Nanobody variants against the calponin-homology domain of zebrafish [F-actin]-monooxygenase mical2b

Target: EVRPGRLLLWCQNQTQDYRGVNVTDLNTSWRSGLALCALIHRQRPELIDFDSLNEADCAKNNQLAFDVAEREFGIQPVTTGKEMDAERGPDKLIMVLYLSKFYE

Starting nanobody, numbered sequentially along the chain: EVQLVESGGGLVQPGGSLRLSCAASGFTFSRDYIIGWVRRAPGKGEELVARILVLVGYTYYADSVKGRFTISADISKNTAYLQMNSLRVEDTAVYYCARENLSGLKPGTYDIWGQGTLVTVSS

In silico complex, binder last:
Amino acid sequence: EVRPGRLLLWCQNQTQDYRGVNVTDLNTSWRSGLALCALIHRQRPELIDFDSLNEADCAKNNQLAFDVAEREFGIQPVTTGKEMDAERGPDKLIMVLYLSKFYE
Amino acid sequence: EVQLVESGGGLVQPGGSLRLSCAASGFTFSRDYIIGWVRRAPGKGEELVARILVLVGYTYYADSVKGRFTISADISKNTAYLQMNSLRVEDTAVYYCARENLSGLKPGTYDIWGQGTLVTVSS
């Protein structure tokens, strides 16, 4: 069983020291896609060229992360890069569901 | 056949309580799904009231119901619940249970809807 508080702490630890990443929640902090890319880069740095990423490319960054995670870790996406960049922002329940798969 | 069936609606006085049930069939809560309660009042559009990630138990509530309504799930009964306390006249609506469509890759869309159950809050 994954509690949201433990998930948040784990995400903060995994993304520590990444440029442009300051994880403070499980939704808004993930809009730019840098946090998801950092999560992947921490595990396998060769999969993502983190230094080339631009914080403004929200949909592109998130879609890259979803695609890489599916290909390399077998984690099925539950949303898209476009939806992450939508006006209403990332959906908190969807993020909890998705990030829990990384924690496991 | 995949279904959601709501029950527990009725007439209640302001300040009262009701518990709505949403029984699922054709799929099981043994996998994590998002179940939501949506209400439609006369002259108003649909309002998302609450959502639950049924296995993890993480919840969302609309500001209009925070502190008064509680969404929950009982995996062994394959049923979600909405406990509605401190009911107000403005809570009068038809309440629908729905399952979020995760395979559509668009959050906030629903693929299974119940028939709805009427809640009337009136003196």

Every structure and binding outcome here comes from a computed prediction rather than a measurement.

1. In the starting nanobody, the first working design, CDR3 residue Leu105 rests on the target's Pro77–Thr80 loop. Binder Pro107 touches target Thr79, Glu83, Asp91 and Ile94 and makes a backbone hydrogen bond to Arg88. What is the expected effect of L105P+P107S? Binding is expected to weaken greatly. The mutant has no reliable pose, perhaps because moving the proline both reshapes CDR3 and removes packing.

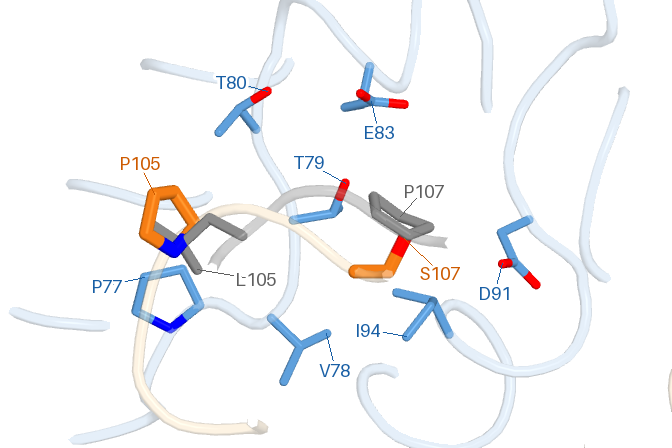
L105P+P107S near target Pro77–Thr80, Glu83, Asp91 and Ile94, with old side chains gray, new ones orange and target residues blue. In every panel, a dashed line is a polar contact in that particular model; the text goes by what most predictions agree on, which may be fewer bonds.

2. Binder Leu53, in CDR2, lies against Val96 and Leu97 of a target helix; binder Leu105 covers target Pro77–Thr80, while its CDR3 neighbor Gly108 has no lasting contact. True or false: L53I+L105Y+G108S lowers predicted binding? True, by a wide margin. No dependable complex emerges. Isoleucine's branching or tyrosine's bulk may fit poorly where leucine sat, but the replacements cannot be judged separately.

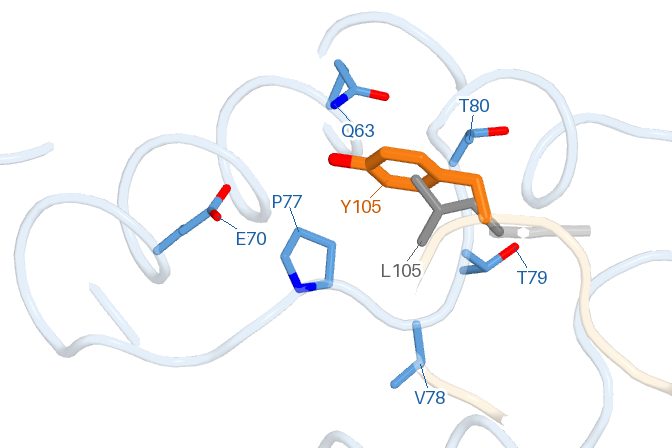
L105Y beside target Gln63, Glu70 and Pro77–Thr80.

3. In CDR2, Arg51 forms a salt bridge with target Asp91 and touches Leu93, while binder Leu53 meets target Val96 and Leu97. Is R51S+L53Q a gain or a loss? A large predicted loss. The mutant's placement is uncertain, plausibly because it gives up a charge pair and brings a polar amide to a hydrophobic patch.

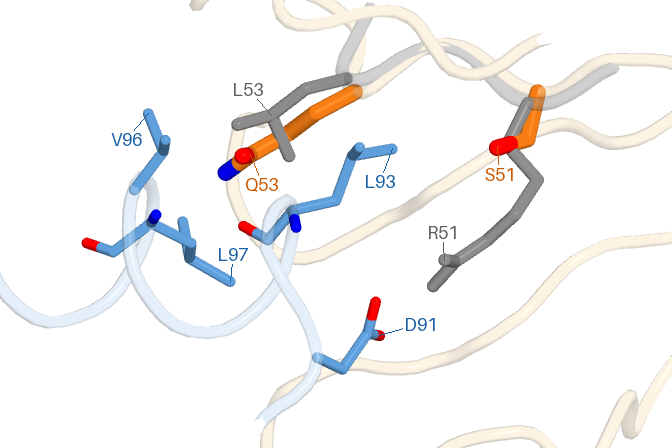
R51S+L53Q overlaid on the earlier pose, with target Asp91, Leu93, Val96 and Leu97.

4. Gly57, in CDR2, makes no consistent target contact. Were the binder to carry G57S, how would it fare? It is predicted to match the working design, which is kept. Ser57 finds no partner either. Elsewhere, binder Asp32 gains a salt bridge to target Lys101 and binder Lys106 loses its packing against target Glu83, changes that may offset each other.

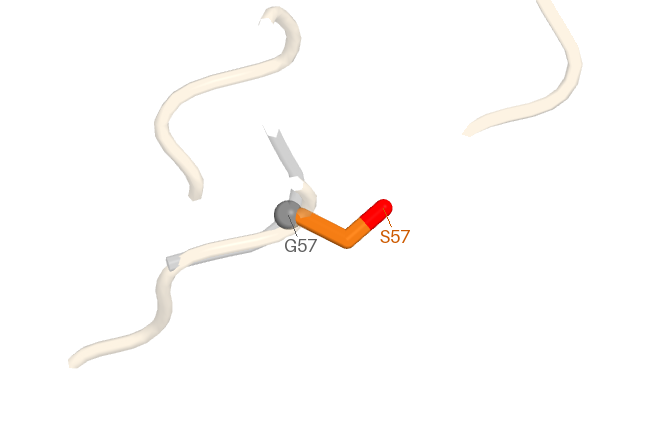
G57S, with no target residue close enough to draw.

5. Thr59, in CDR2, only grazes target Leu93, whereas binder Pro107 nestles among target Thr79, Glu83, Asp91 and Ile94. What should T59Y+P107R do to binding? It is expected to diminish it sharply. No trustworthy pose results. Although the nearby acids might attract arginine, this spot probably prefers proline's compact, rigid ring; Tyr59 may also contribute.

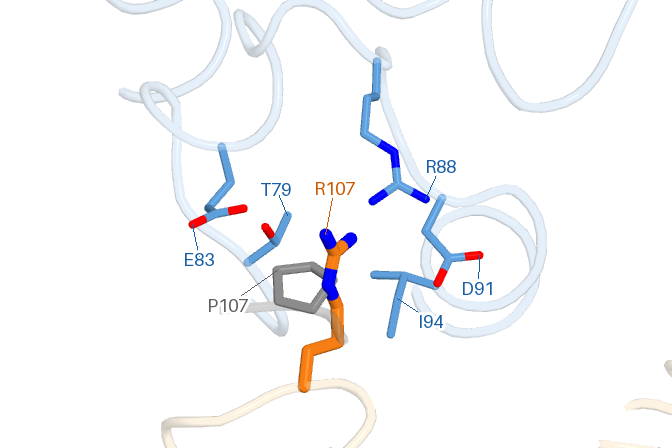
P107R among target Thr79, Glu83, Arg88, Asp91 and Ile94.

6. Binder Thr59 brushes target Leu93, and Lys106, in CDR3, leans on target Glu83. Is it true that T59M+K106Y binds less well than the working design? Yes, far less well in the prediction. The mutant cannot be placed reliably. Losing a positive charge beside target Glu83 is one possible cause, though Met59 cannot be excluded.

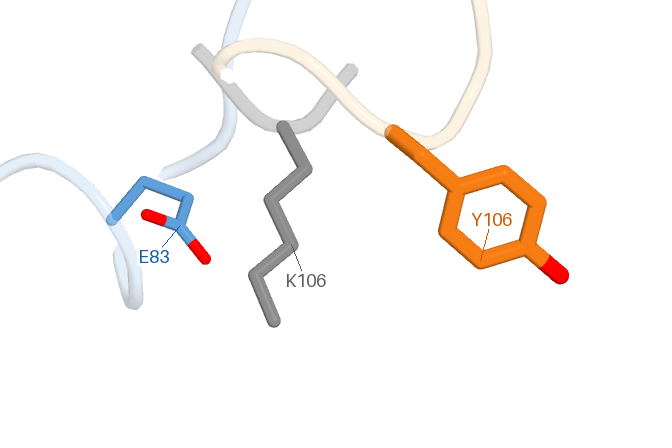
K106Y superimposed on the earlier pose, beside target Glu83.

7. Binder Arg51 pairs with target Asp91 and lies along Leu93. Does R51L alone help or hurt? It hurts predicted binding severely, leaving no convincing pose. Leucine could offer nonpolar contact but no salt bridge, suggesting that arginine's charge and reach matter here.

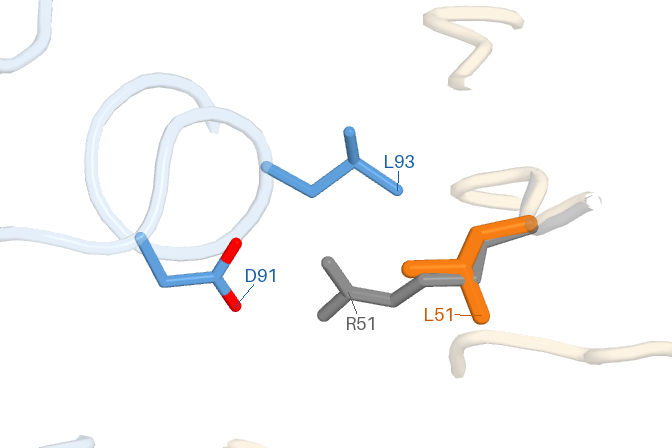
R51L laid onto the earlier pose, with target Asp91 and Leu93.

8. Val56, in CDR2, skims target Val2, while binder Gly57 and Gly104 lack stable contacts. How would V56Y+G57S+G104A fare? It is predicted to bind better and becomes the working design. Tyr56 packs against target Val2, Val96 and Ser100, hydrogen-bonding to the last; binder Ser57 and Ala104 remain unengaged. As with G57S alone, binder Asp32 gains its salt bridge and Lys106 loses its packing. The tyrosine's longer reach is the likeliest explanation, although Ala104 could help by stiffening CDR3.

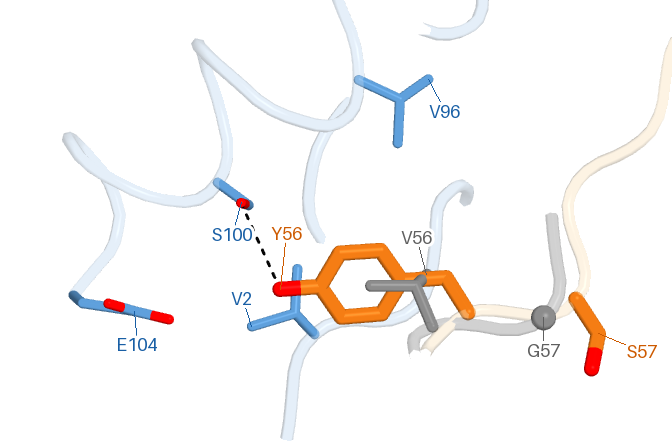
V56Y+G57S near target Val2, Val96, Ser100 and Glu104.

9. Binder Leu53 now contacts target Leu93, Val96 and Leu97; binder Tyr56 reaches target Val2, Val96 and Ser100; and binder Lys106 grazes target Val78 and Glu83. What effect is expected from L53V+Y56I+K106Y? A steep fall in predicted binding. No pose is dependable. The smaller CDR2 side chains may leave gaps against the helix, and K106Y, shared with mutant 6, is also suspect.

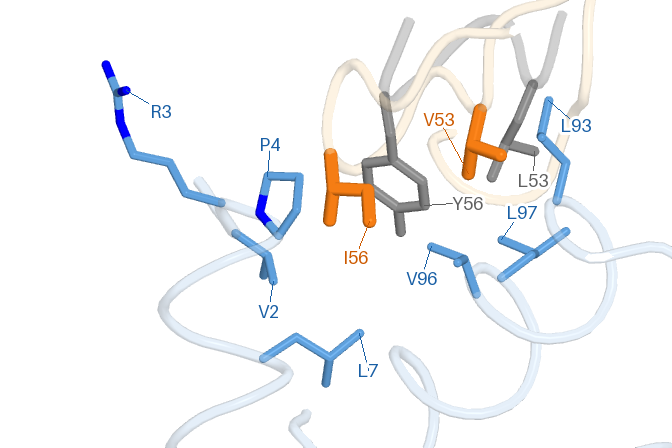
L53V+Y56I with target Val2–Pro4, Leu7, Leu93, Val96 and Leu97.

10. Binder Leu105 covers target Pro77–Thr80, and binder Pro107 meets target Thr79, Glu83, Asp91 and Ile94. True or false: L105S+P107E falls short of the working design? True, with much weaker computed binding. The complex is poorly defined. Serine probably sacrifices hydrophobic contact, while glutamate may be repelled by the two target acids.

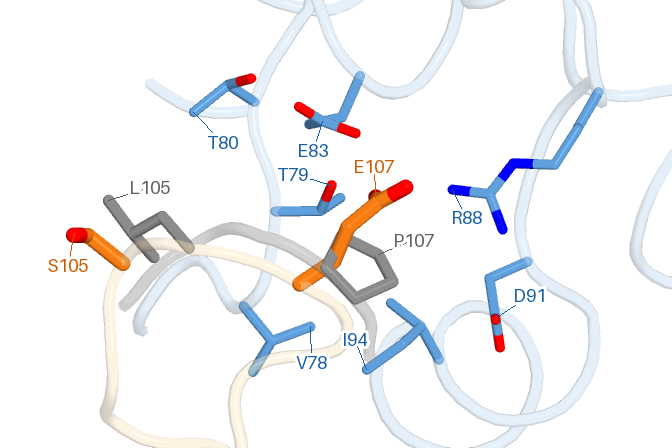
L105S+P107E overlaid on the earlier pose, near target Val78–Thr80, Glu83, Arg88, Asp91 and Ile94.

11. Tyr58, in CDR2, sits against target Pro4, Lys92, Leu93 and Val96. Is Y58F a gain or a loss? Seemingly neither: predicted binding is about the same, and the working design stands. Phe58 touches the same residues, so the hydroxyl appears dispensable.

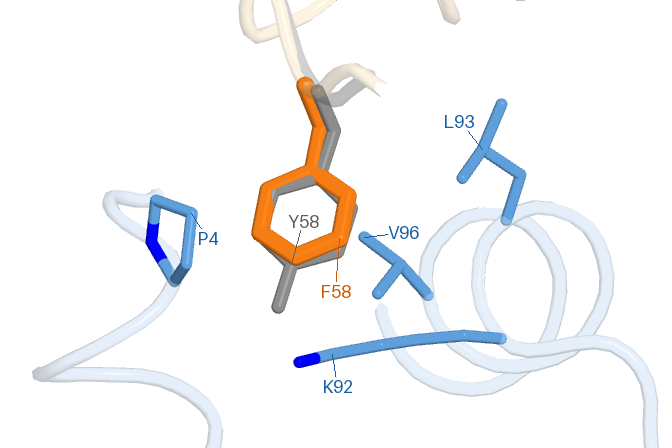
Y58F beside target Pro4, Lys92, Leu93 and Val96.

12. Tyr33, in CDR1, has no regular partner on the target. Were the binder to carry Y33N, how would it compare? It is modelled as binding better, and the replacement is carried forward. Asn33 has no partner either, although binder Lys106 regains its packing against target Glu83. The contacts do not clearly explain the gain.

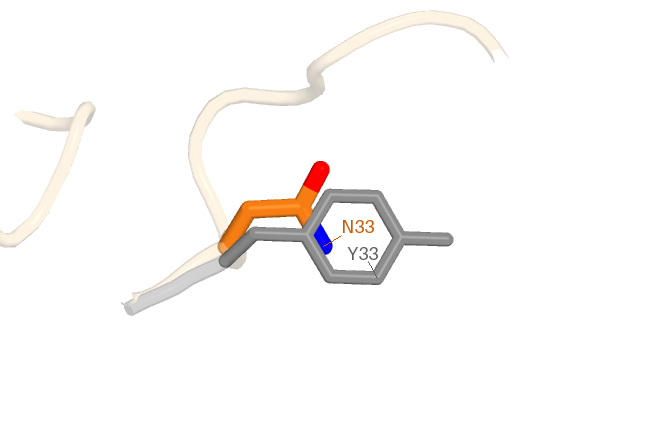
Y33N, with no target residue within drawing range.

13. Binder Gly108 makes no persistent contact with the target. What is the expected effect of G108L? Essentially no change in predicted binding, so glycine stays. Leu108 is likewise unengaged, which may be why its bulk is tolerated. Binder Pro107 loses contact with target Thr79 at no evident cost.

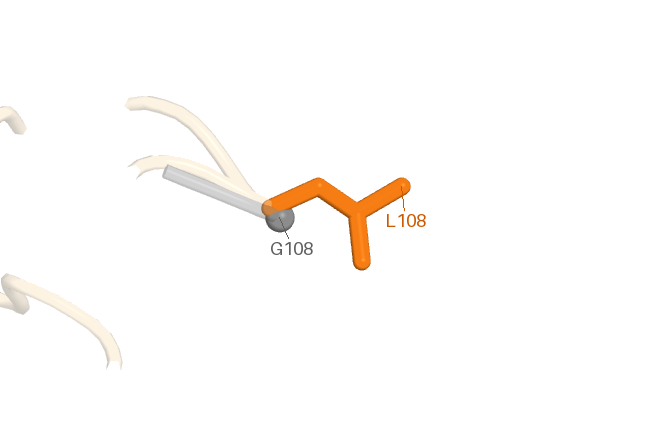
G108L, with no target residue near enough to show.

14. Binder Leu105 lies across target Pro77–Thr80. Is it true that L105G weakens binding? It is, and the predicted loss is large. Gly105 only brushes target Val78, Thr79, Thr80 and Glu83, and binder Pro107 slips off target Thr79. Since mutant 13 tolerates that slip, the missing leucine side chain is the likely cause, perhaps compounded by glycine's flexibility.

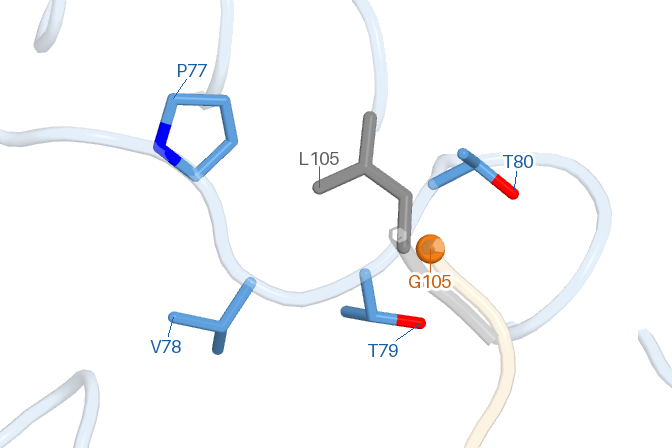
L105G against target Pro77–Thr80.

15. Asp32, in CDR1, forms a salt bridge with target Lys101, and both it and CDR3 residue Leu102 touch target Leu97. Does D32F+L102F amount to a gain or a loss? A heavy computed loss. Binder Phe32 contacts target Leu97 and Lys101, binder Phe102 reaches target Val78, Ile94 and Leu97, and binder Lys106 leaves target Glu83. The added packing may not repay the lost salt bridge, or the rings may crowd the interface.

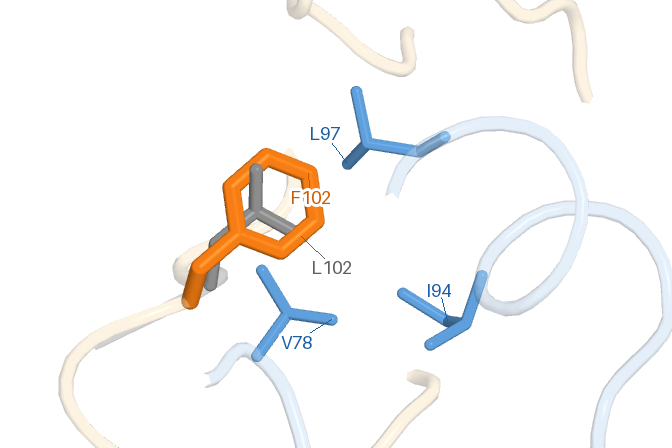
L102F among target Val78, Ile94 and Leu97.

16. In CDR2, Val54 has no lasting contact, while Tyr58 meets target Pro4, Lys92, Leu93 and Val96. How would V54L+Y58E fare against the working design? Better, by prediction, and both replacements are kept. Glu58 retains those contacts except Lys92, Leu54 stays unengaged, and binder Leu55 now packs against target Leu97. A subtle shift of CDR2 may be responsible, but neither replacement can be credited alone.

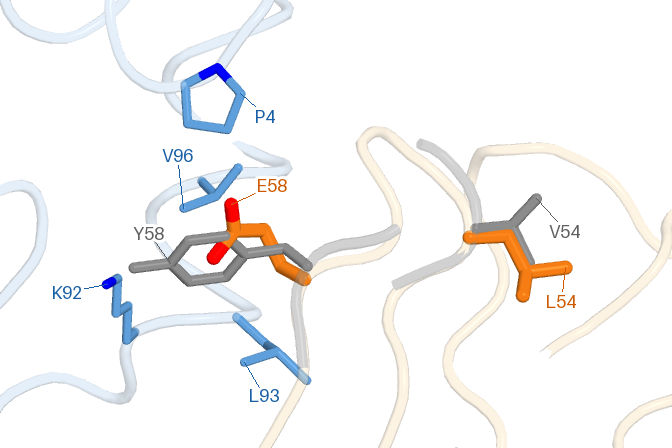
V54L+Y58E with target Pro4, Lys92, Leu93 and Val96.

The best design overall is mutant 16, which carries Y33N+V54L+V56Y+G57S+Y58E+G104A and is predicted to bind far better than the start, with a confidently modelled interface.

Its sequence: EVQLVESGGGLVQPGGSLRLSCAASGFTFSRDNIIGWVRRAPGKGEELVARILLLYSETYYADSVKGRFTISADISKNTAYLQMNSLRVEDTAVYYCARENLSALKPGTYDIWGQGTLVTVSS

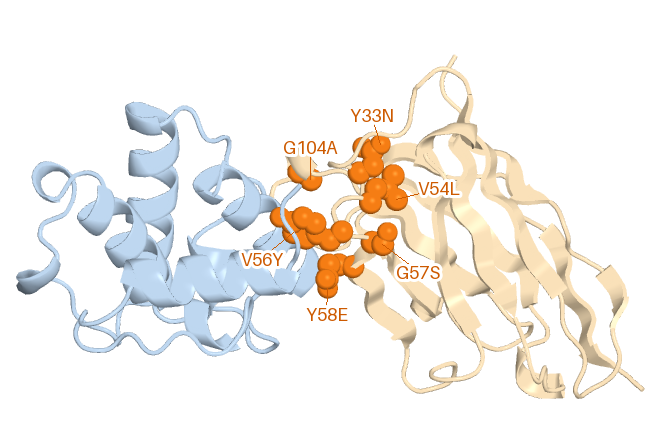
The final complex, with the target pale blue, the binder pale orange and side chains that differ from the start as orange spheres.

The predictions favor a binder that covers the target's helical Leu93, Val96 and Leu97 with nonpolar side chains, here Ile34, Leu53, Leu55 and Leu102. Tyrosine at binder position 56 extends that cover toward target Val2–Pro4, while position 58 need not be aromatic, at least alongside Leu54. In CDR3, they favor Leu105 on the target's Pro77–Thr80 loop and compact Pro107 beside target Glu83, Asp91 and Ile94.

Complementary charges surround this core: binder Arg51, Asp32, Arg31 and Lys106 meet target Asp91, Lys101, Glu1 and Glu83, respectively. The clearest things to avoid are trading Arg51 for an uncharged residue and stripping away the Leu105 side chain. Replacements at binder positions 32, 53, 59, 102, 106 and 107 also accompany large predicted losses, as does Y56I, but these appear only in combinations, so their individual costs remain uncertain.